Nanobody edits against the Spo0A C-terminal domain

The starting design is a 122-residue nanobody that rests all three CDR loops on a mostly helical target, the sporulation initiation factor Spo0A C-terminal domain-containing protein from an unclassified Faecalibacterium. All structures and binding outcomes here are computed predictions, and none comes from an assay.

Target sequence: MDKKNVLLDILRPFGIVSQYAGCAQLIRAVELTLENPDAIQAVHKQIYAVIAKEYGIQPKSVESNIRTVSAVAWATDPVRLKKVAGFSLHGQPSAVEFIEIFSNYMQRKDMKETVHS

Starting nanobody: QVQLVESGGGLVQAGGSLRLSCAASGRTSDIILLGWFRQAPGKERDIVAAIILIVGKLYYADSVKGRFTISRDNAKNTVYLQMNSLKPEDTAVYYCNAIENDPSRNFLYQSWGQGTQVTVSS

Structure prediction before any mutation:
């Protein structure tokens, strides 16, 4: 399963597309979390710093780009974002929460597909 | 990077109206979101209303739906927030916000105005 294409499909209803700088970085953050679930516990070192090196920017900028994409997603369709999250959201998610929303969604989807096949 | 200048704040009695303006200048071609946030004393800055340009939708916080209207004058690159039926709970500093996408630099720019005080008296 191509995780990137699945994530792009989930993000499209929010108006978040691959041409936006934070979209690619969010997808990369989700991939890193799926590969190593413990990375989210040390998000700055294990996720933001890794992506920052890949893109030639600062880790703070990676966090900011992901937070900005979360603002767009929340403003565009908060009801849909709550459904994807599967837990209570009372406002724009933090950058860490936003990564967790999609990594958890992907894990739930993978579990269902594995059982059915 | 876009520069944002707010105006229109002030003191108004409950039930009154104000119109906030935010003029955007500089690099404006890749703006994907224009909005208003507010911050009351001792609270975090919360989104009030936004124009999500990439999908052509408007967003309003539940607390302002039916009372506030966000609009844009494309020719002037100006965003307005019409605030009607104002309540003391609307007292806050109101900030204009813009989000720009620059895919050539893999960078998102979030810009803020200096804020304009809105005070609603009983």
């Amino acid at each position: 399963m191509d995780k990137k294409n699945v994530l792009l499909d989930i993000l499209r209803p929010f108006g978040i597309v691959s041409q936006y700088a934070g979209c690619a970085q969010l997808i990369r953050a989700v991939e890193l979390t799926l590969e190593n679930p413990d990375a989210i516990q040390a998000v700055h070192k294990q996720i933001y710093a890794v992506i920052a090196k890949e893109y030639g920017i600062q880790p703070k900028s990676v966090e900011s780009n992901i937070r900005t994409v979360s603002a767009v997603a929340w403003a565009t369709d908060p009801v849909r974002l709550k459904k994807v999250a599967g837990f209570s959201l009372h406002g724009q998610p933090s950058a860490v929460e936003f990564i967790e929303i999609f990594s958890n969604y992907m894990q739930r989807k993978d579990m269902k597909e594995t059982v059915h096949s | 990077q876009v520069q944002l200048v707010e105006s229109g704040g002030g003191l108004v009695q409950a039930g009154g109206s104000l119109r906030l303006s935010c003029a955007a200048s500089g690099r404006t071609s890749d703006i994907i979101l224009l909005g208003w946030f507010r911050q009351a004393p001792g609270k975090e800055r919360d989104i009030v209303a936004a124009i999500i340009l990439i999908v052509g939708k408007l967003y309003y916080a539940d607390s302002v739906k039916g009372r506030f209207t966000i609009s844009r004058d494309n020719a002037k690159n100006t965003v307005y927030l019409q605030m009607n039926s104002l309540k003391p709970e609307d007292t806050a500093v109101y900030y204009c916000n813009a989000i720009e996408n620059d895919p050539s630099r893999n960078f998102l720019y979030q810009s803020w105005g200096q804020g304009t005080q809105v005070t609603v008296s009983s």

Numbering is sequential along each chain and follows no antibody scheme. In CDR1, I32 lies against target Y20 and L33 against target V72. CDR2 covers target G15, A75, T76 and P78, while CDR3 reaches target Y20, I57 and T68. Edited positions are always the binder's. Each variant is built on and compared with the baseline, the best design so far, which is initially the starting design.

The first variant combines L to I at position 33 with V to L at position 55, in CDR2. The old residues touch target V72 and T76, respectively. Predicted binding is reduced. The variant cannot be placed reliably on the target, so there are no contacts to explain the loss, and neither edit can be singled out.

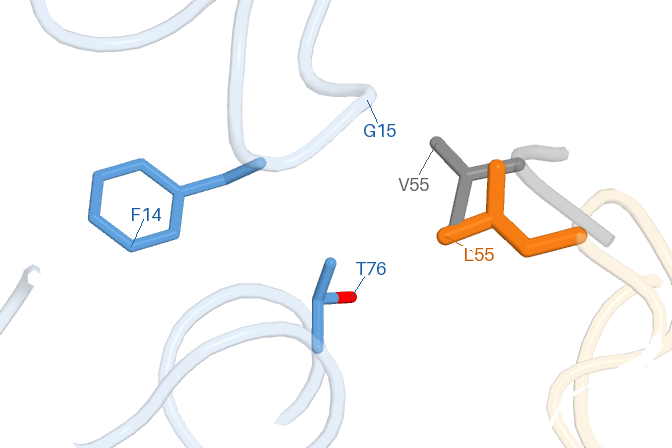
V to L at position 55 near target F14, G15 and T76, with the old side chain gray, the new one orange and target residues blue. Each close-up shows one of several predicted models, with close polar atoms joined by dashes; the discussion ignores those that don't recur across predictions.

In CDR3, L to K at position 108 replaces a leucine that rests on target T68. This edit is expected to hurt greatly, and no dependable bound arrangement emerges. A long, charged side chain may be hard to accommodate so close against the target.

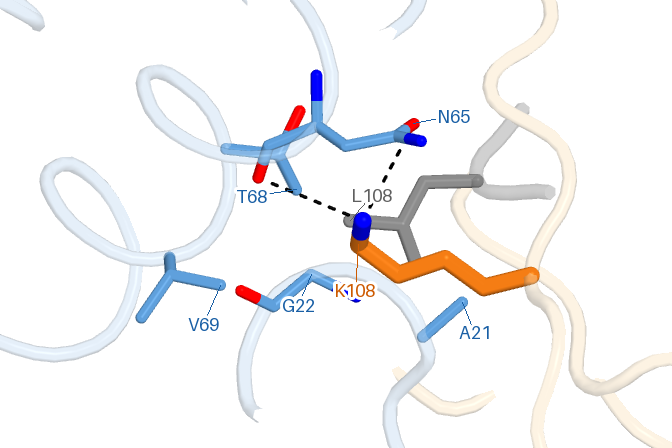
L to K at position 108, with target A21, G22, N65, T68 and V69.

N to F at position 106 changes a CDR3 residue that only grazes target A21. Predicted binding is essentially unchanged, and the baseline keeps its asparagine. F106 forms a hydrogen bond with A21, but it runs between the two backbones, and the ring itself seems to add little.

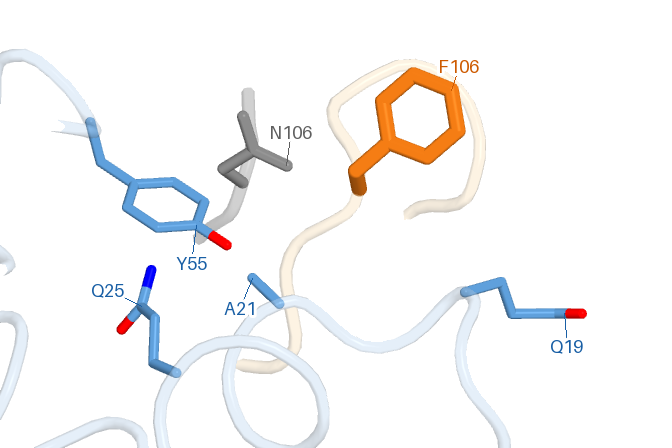
N to F at position 106, with target Q19, A21, Q25 and Y55.

The next edit is Y to R at position 59 in CDR2, where the tyrosine lies against target A75 and P78. Predicted binding is greatly improved, and this variant becomes the baseline. R59 keeps both contacts and adds hydrogen bonds to the backbone of target W74 and A75. Carbonyls near the end of a helix often lack partners, and arginine's long reach and hydrogen-bond donors probably suit them. Elsewhere, binder I47 in the framework meets target A75 as binder I52 leaves it, and binder I54 and V55 gain contact with target V17 and G15, respectively.

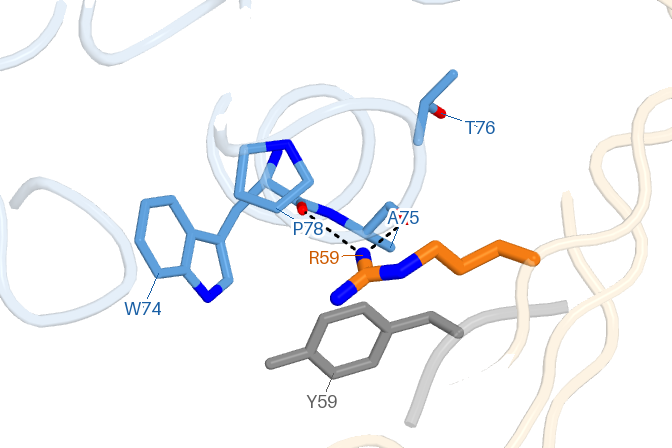
Y to R at position 59, with target W74, A75, T76 and P78.

R to L at position 59 removes the arginine that bonds to the backbone of target W74 and A75 and touches P78. The edit is expected to hurt severely. The complex is too uncertain to read, but a likely cause is that leucine's side chain cannot donate hydrogen bonds.

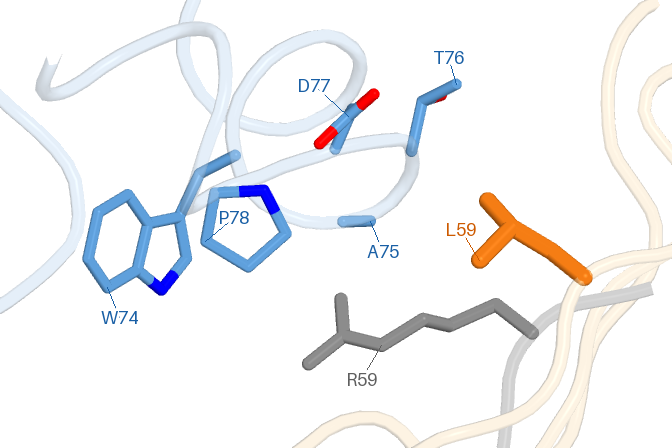
R to L at position 59, beside target W74 through P78.

R to Q at position 59 exchanges the same arginine, with its bonds to target W74 and A75, for a neutral polar residue. Predicted binding is reduced. Q59 only brushes target A75, T76 and P78, and binder V55 loses target G15. Glutamine can donate hydrogen bonds, but it may be too short to make them here.

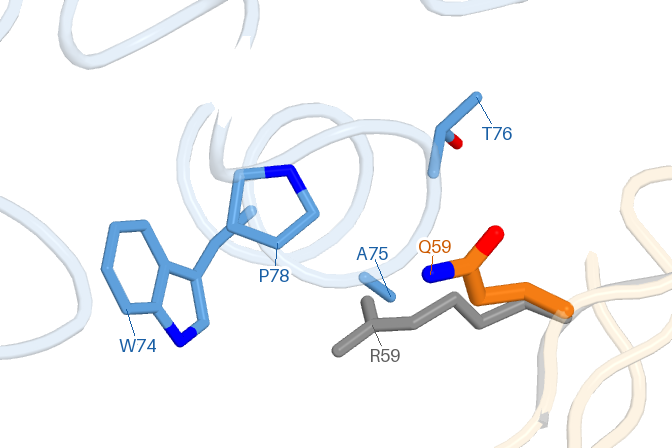
R to Q at position 59, with target W74, A75, T76 and P78.

Two CDR3 edits come together: I to V at position 99 and L to R at position 108. In the baseline, I99 sits against target T68 and V72, while L108 touches T68 and bonds through its backbone to target N65. Predicted binding is sharply reduced, with no trustworthy placement of the nanobody. The result echoes lysine at 108, although the smaller side chain at 99 could also contribute.

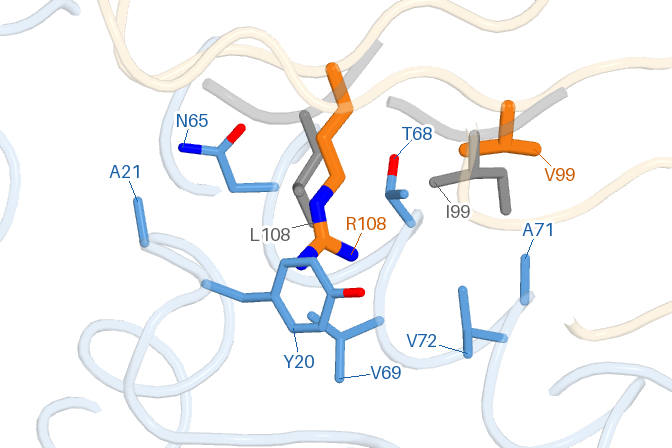
I to V at position 99 and L to R at position 108, with target Y20, N65, T68 and V72.

I to N at position 99 puts an amide in place of the isoleucine covering target T68 and V72. This is expected to hurt badly. How the variant would sit is unclear, but the valine and the threonine's methyl group offer a nonpolar surface that asparagine probably covers poorly.

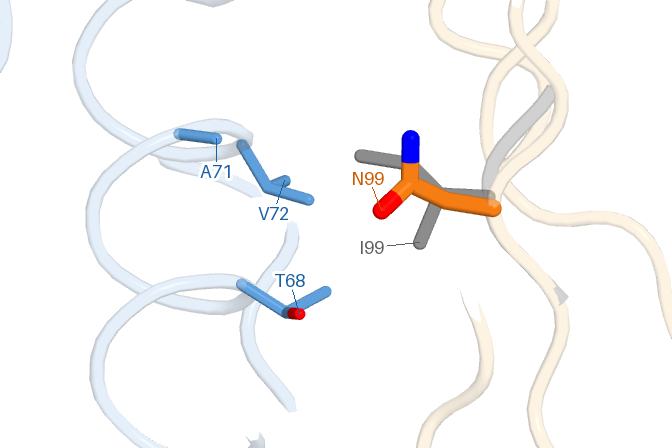
I to N at position 99, with target T68, A71 and V72.

Back in CDR1, L to D at position 33 alters a residue that now makes only glancing contact with target V72 and A75. Predicted binding is greatly reduced. D33 does lie against V72, so the cost may come from holding a carboxylate beside a nonpolar group, with less access to water.

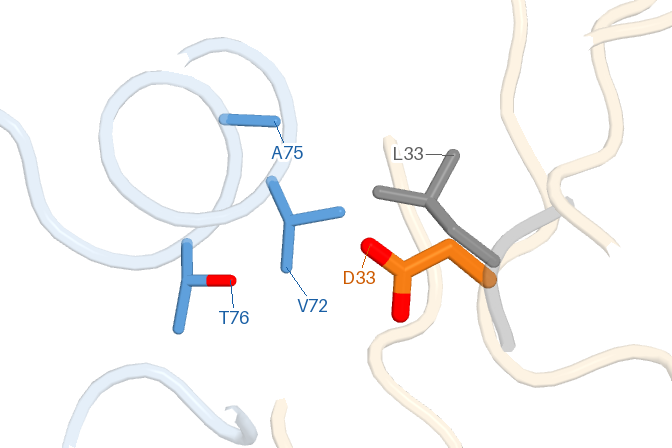
L to D at position 33, with target V72, A75 and T76.

F to L at position 107 shrinks a CDR3 side chain that, in this baseline, rests on target S61 and S64. The edit is expected to help, and it is carried forward. L107 touches target I57 instead, plausibly a better partner for a hydrophobic residue than the serines. Elsewhere, binder K57 gives up a salt bridge with target D77 and settles against T76, and binder V55 loses target G15. With these mixed changes, the contacts explain the gain only in part.

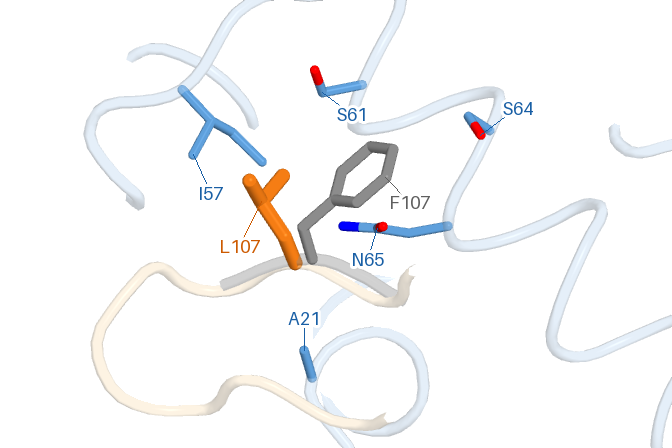
F to L at position 107, with target I57, S61, S64 and N65.

The next variant pairs I to V at position 32 with L to N at position 108. I32 touches target Y20 and V72, while L108 lies on target N65 and T68 and bonds to N65 through its backbone. Predicted binding is improved, and both edits enter the baseline. V32 keeps the same partners. N108 retains the N65 bond and the T68 contact and adds a hydrogen bond to the backbone of target G22. A compact amide may suit this spot, but the edits are not tested apart, so neither gets sole credit. Binder V55 also regains target G15, while binder K57 and L107 ease away from target T76 and I57, respectively.

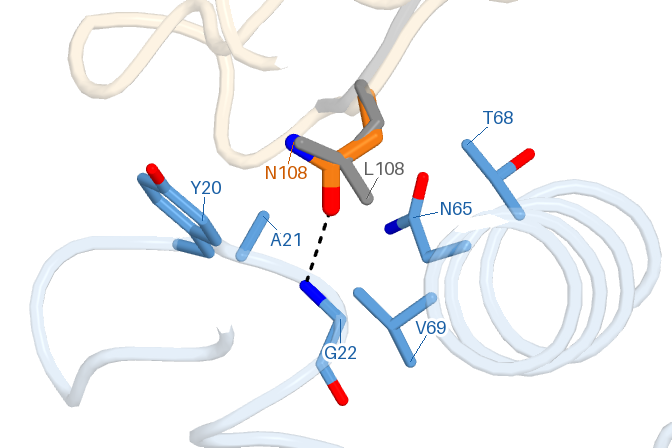
L to N at position 108, with target Y20, A21, G22, N65 and T68.

R to F at position 59 brings an aromatic ring to the place where arginine bonds to target W74 and A75 and touches P78. Predicted binding is much reduced. F59 lies against target T76, and that contact apparently cannot make up for the lost hydrogen bonds.

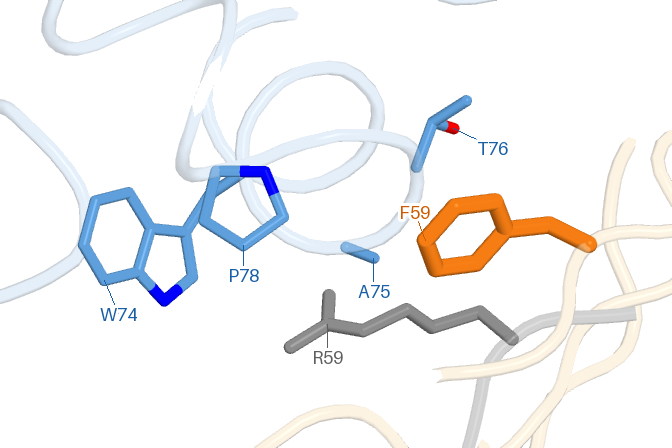
R to F at position 59, with target W74, A75, T76 and P78.

I to L at position 54 comes with L to Y at position 107. I54 covers target G15 and V17, and L107 lightly touches target A21, I57, S61 and N65. The pair is expected to hurt greatly. L54 shifts to target Y20, and Y107 rests on target S61. Binder L33 gains target V72, but binder K57 loses a hydrogen bond to the backbone of target T76. Leaving the G15 and V17 patch or restoring a ring at 107 could each be costly.

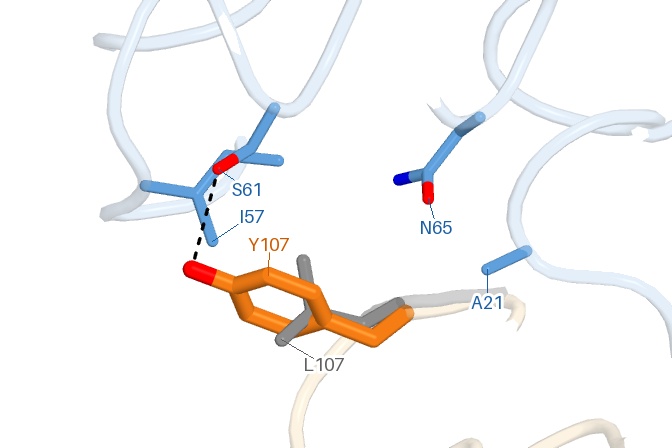
L to Y at position 107, with target A21, I57, S61 and N65.

N to L at position 101 replaces a CDR3 asparagine that bonds to the backbone of target Q19 and A21 and lies against Y20. Predicted binding is strongly reduced. L101 touches Q19 and Y20 without those bonds, and binder V32, I54 and V55 lose target V72, V17 and G15, respectively. The amide probably anchors this target loop in a way that a nonpolar group of similar size cannot.

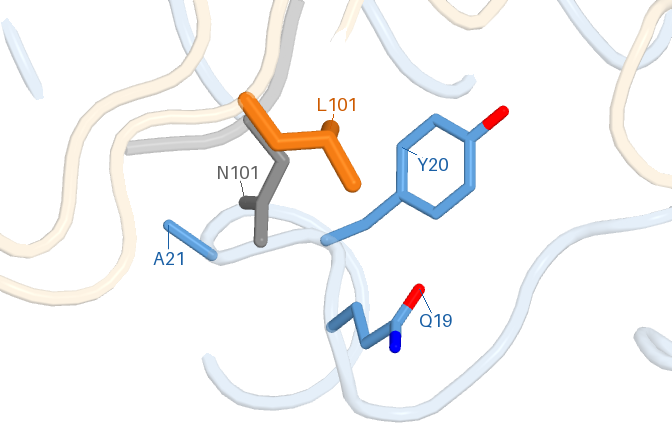
N to L at position 101, with target Q19, Y20 and A21.

R to Y at position 59 restores the starting residue in place of the arginine bonded to target W74 and A75. The reversal is expected to hurt greatly. Y59 again rests on target A75 and P78 without hydrogen bonding, which suggests that the arginine's bonds still matter in the current baseline.

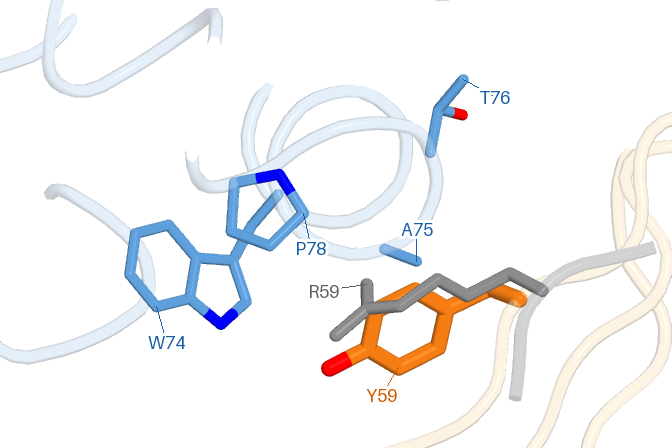
R to Y at position 59, with target W74, A75, T76 and P78.

Another variant joins K to N at position 57, in CDR2, with Y to H at position 109, in CDR3. Binder K57 bonds to the backbone of target T76, and Y109 just skims target T68. Predicted binding is reduced. Neither new residue keeps a consistent hold on the target. Asparagine may fall short of the backbone that lysine reaches, though the histidine's share of the loss is unknown.

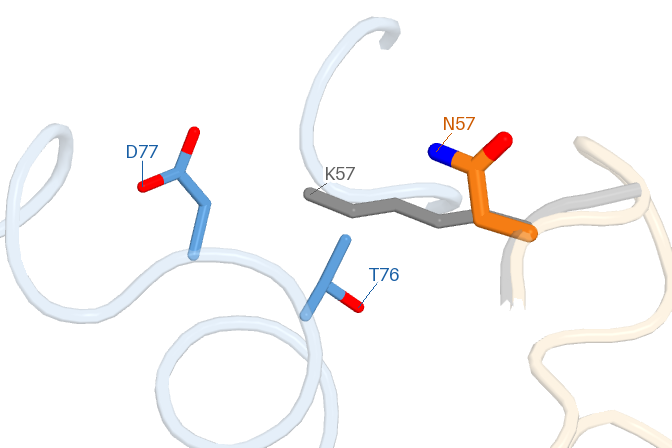
K to N at position 57, with target T76 and D77.

R to K at position 59 is combined with N to S at position 106. R59 bonds to target W74 and A75 and touches P78. In this baseline, N106 bonds through its backbone to target Q25 and N65, and it both touches target Y55 and bonds to that residue's backbone. Predicted binding is greatly reduced. The nanobody sits differently, with K59 bonded to the backbone of target P13 and touching T76, and the backbone of S106 bonded to target R67. Keeping a positive charge at 59 does not preserve the arrangement in this pair, but either edit could drive the shift.

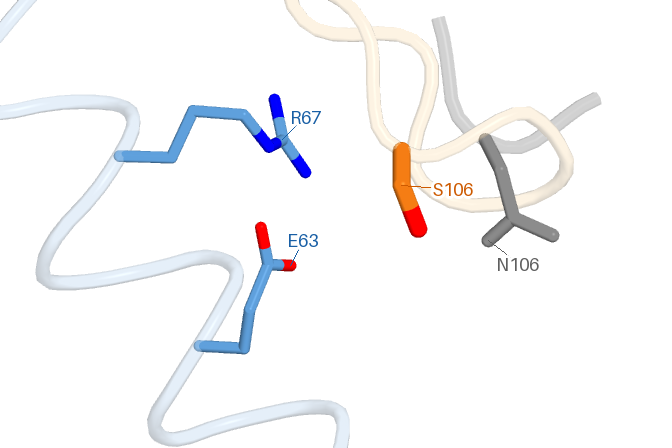
N to S at position 106, with target E63 and R67 and the old binder overlaid on the new pose.

N to W at position 108 replaces the asparagine that bonds to target G22 and N65 and touches T68. This edit is expected to hurt severely. W108 keeps the backbone bond to N65 and spreads across target Y20, T68, V69 and V72, but the G22 bond is gone. Binder V32, I54 and V55 also lose target Y20, V17 and G15, respectively, so the bulky ring probably makes its contacts by displacing other parts of the nanobody.

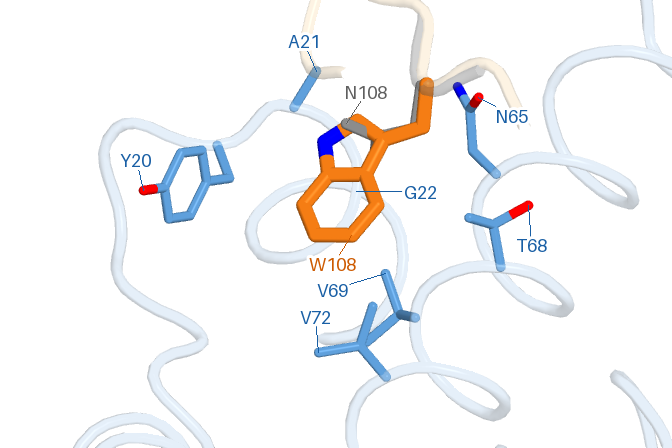
N to W at position 108, with target Y20, G22, N65, T68, V69 and V72.

The best design overall carries I to V at position 32, Y to R at position 59, F to L at position 107 and L to N at position 108. Its predicted binding is greatly improved over the start, and its interface is modelled with confidence.

Final nanobody: QVQLVESGGGLVQAGGSLRLSCAASGRTSDIVLLGWFRQAPGKERDIVAAIILIVGKLRYADSVKGRFTISRDNAKNTVYLQMNSLKPEDTAVYYCNAIENDPSRNLNYQSWGQGTQVTVSS

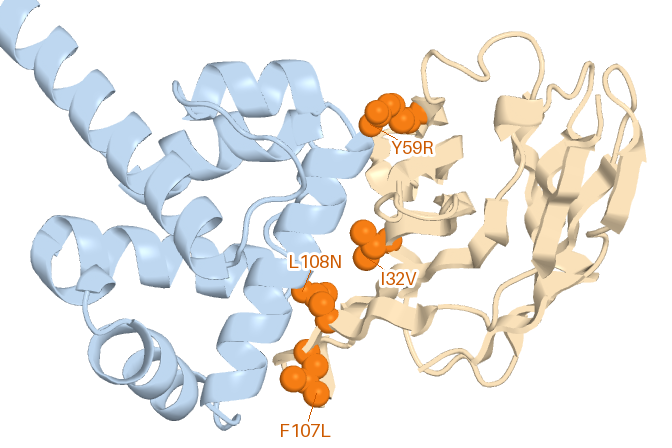
The whole final complex, with the target pale blue, the binder pale orange and side chains that differ from the start as orange spheres.

Against this target, the predictions favor polar side chains that reach exposed backbone. The clearest case is binder R59 at target W74 and A75, where aromatic residues, leucine and glutamine all do worse. Binder N101 serves the same role at target Q19 and A21. Binder N108 at target G22, K57 at target T76 and N106 at target Y55 fit the pattern, though their individual contributions are less certain.

Around these bonds, the predictions favor moderately sized hydrophobic residues: binder I99 on target T68 and V72, V32 on target Y20 and V72, I54 and V55 over the target's G15 to V17 loop, I47 and I52 by target A75 and T76, and leucine over phenylalanine at 107. They argue against aspartate at 33, asparagine at 99, leucine at 101, and long positive or bulky aromatic side chains at 108.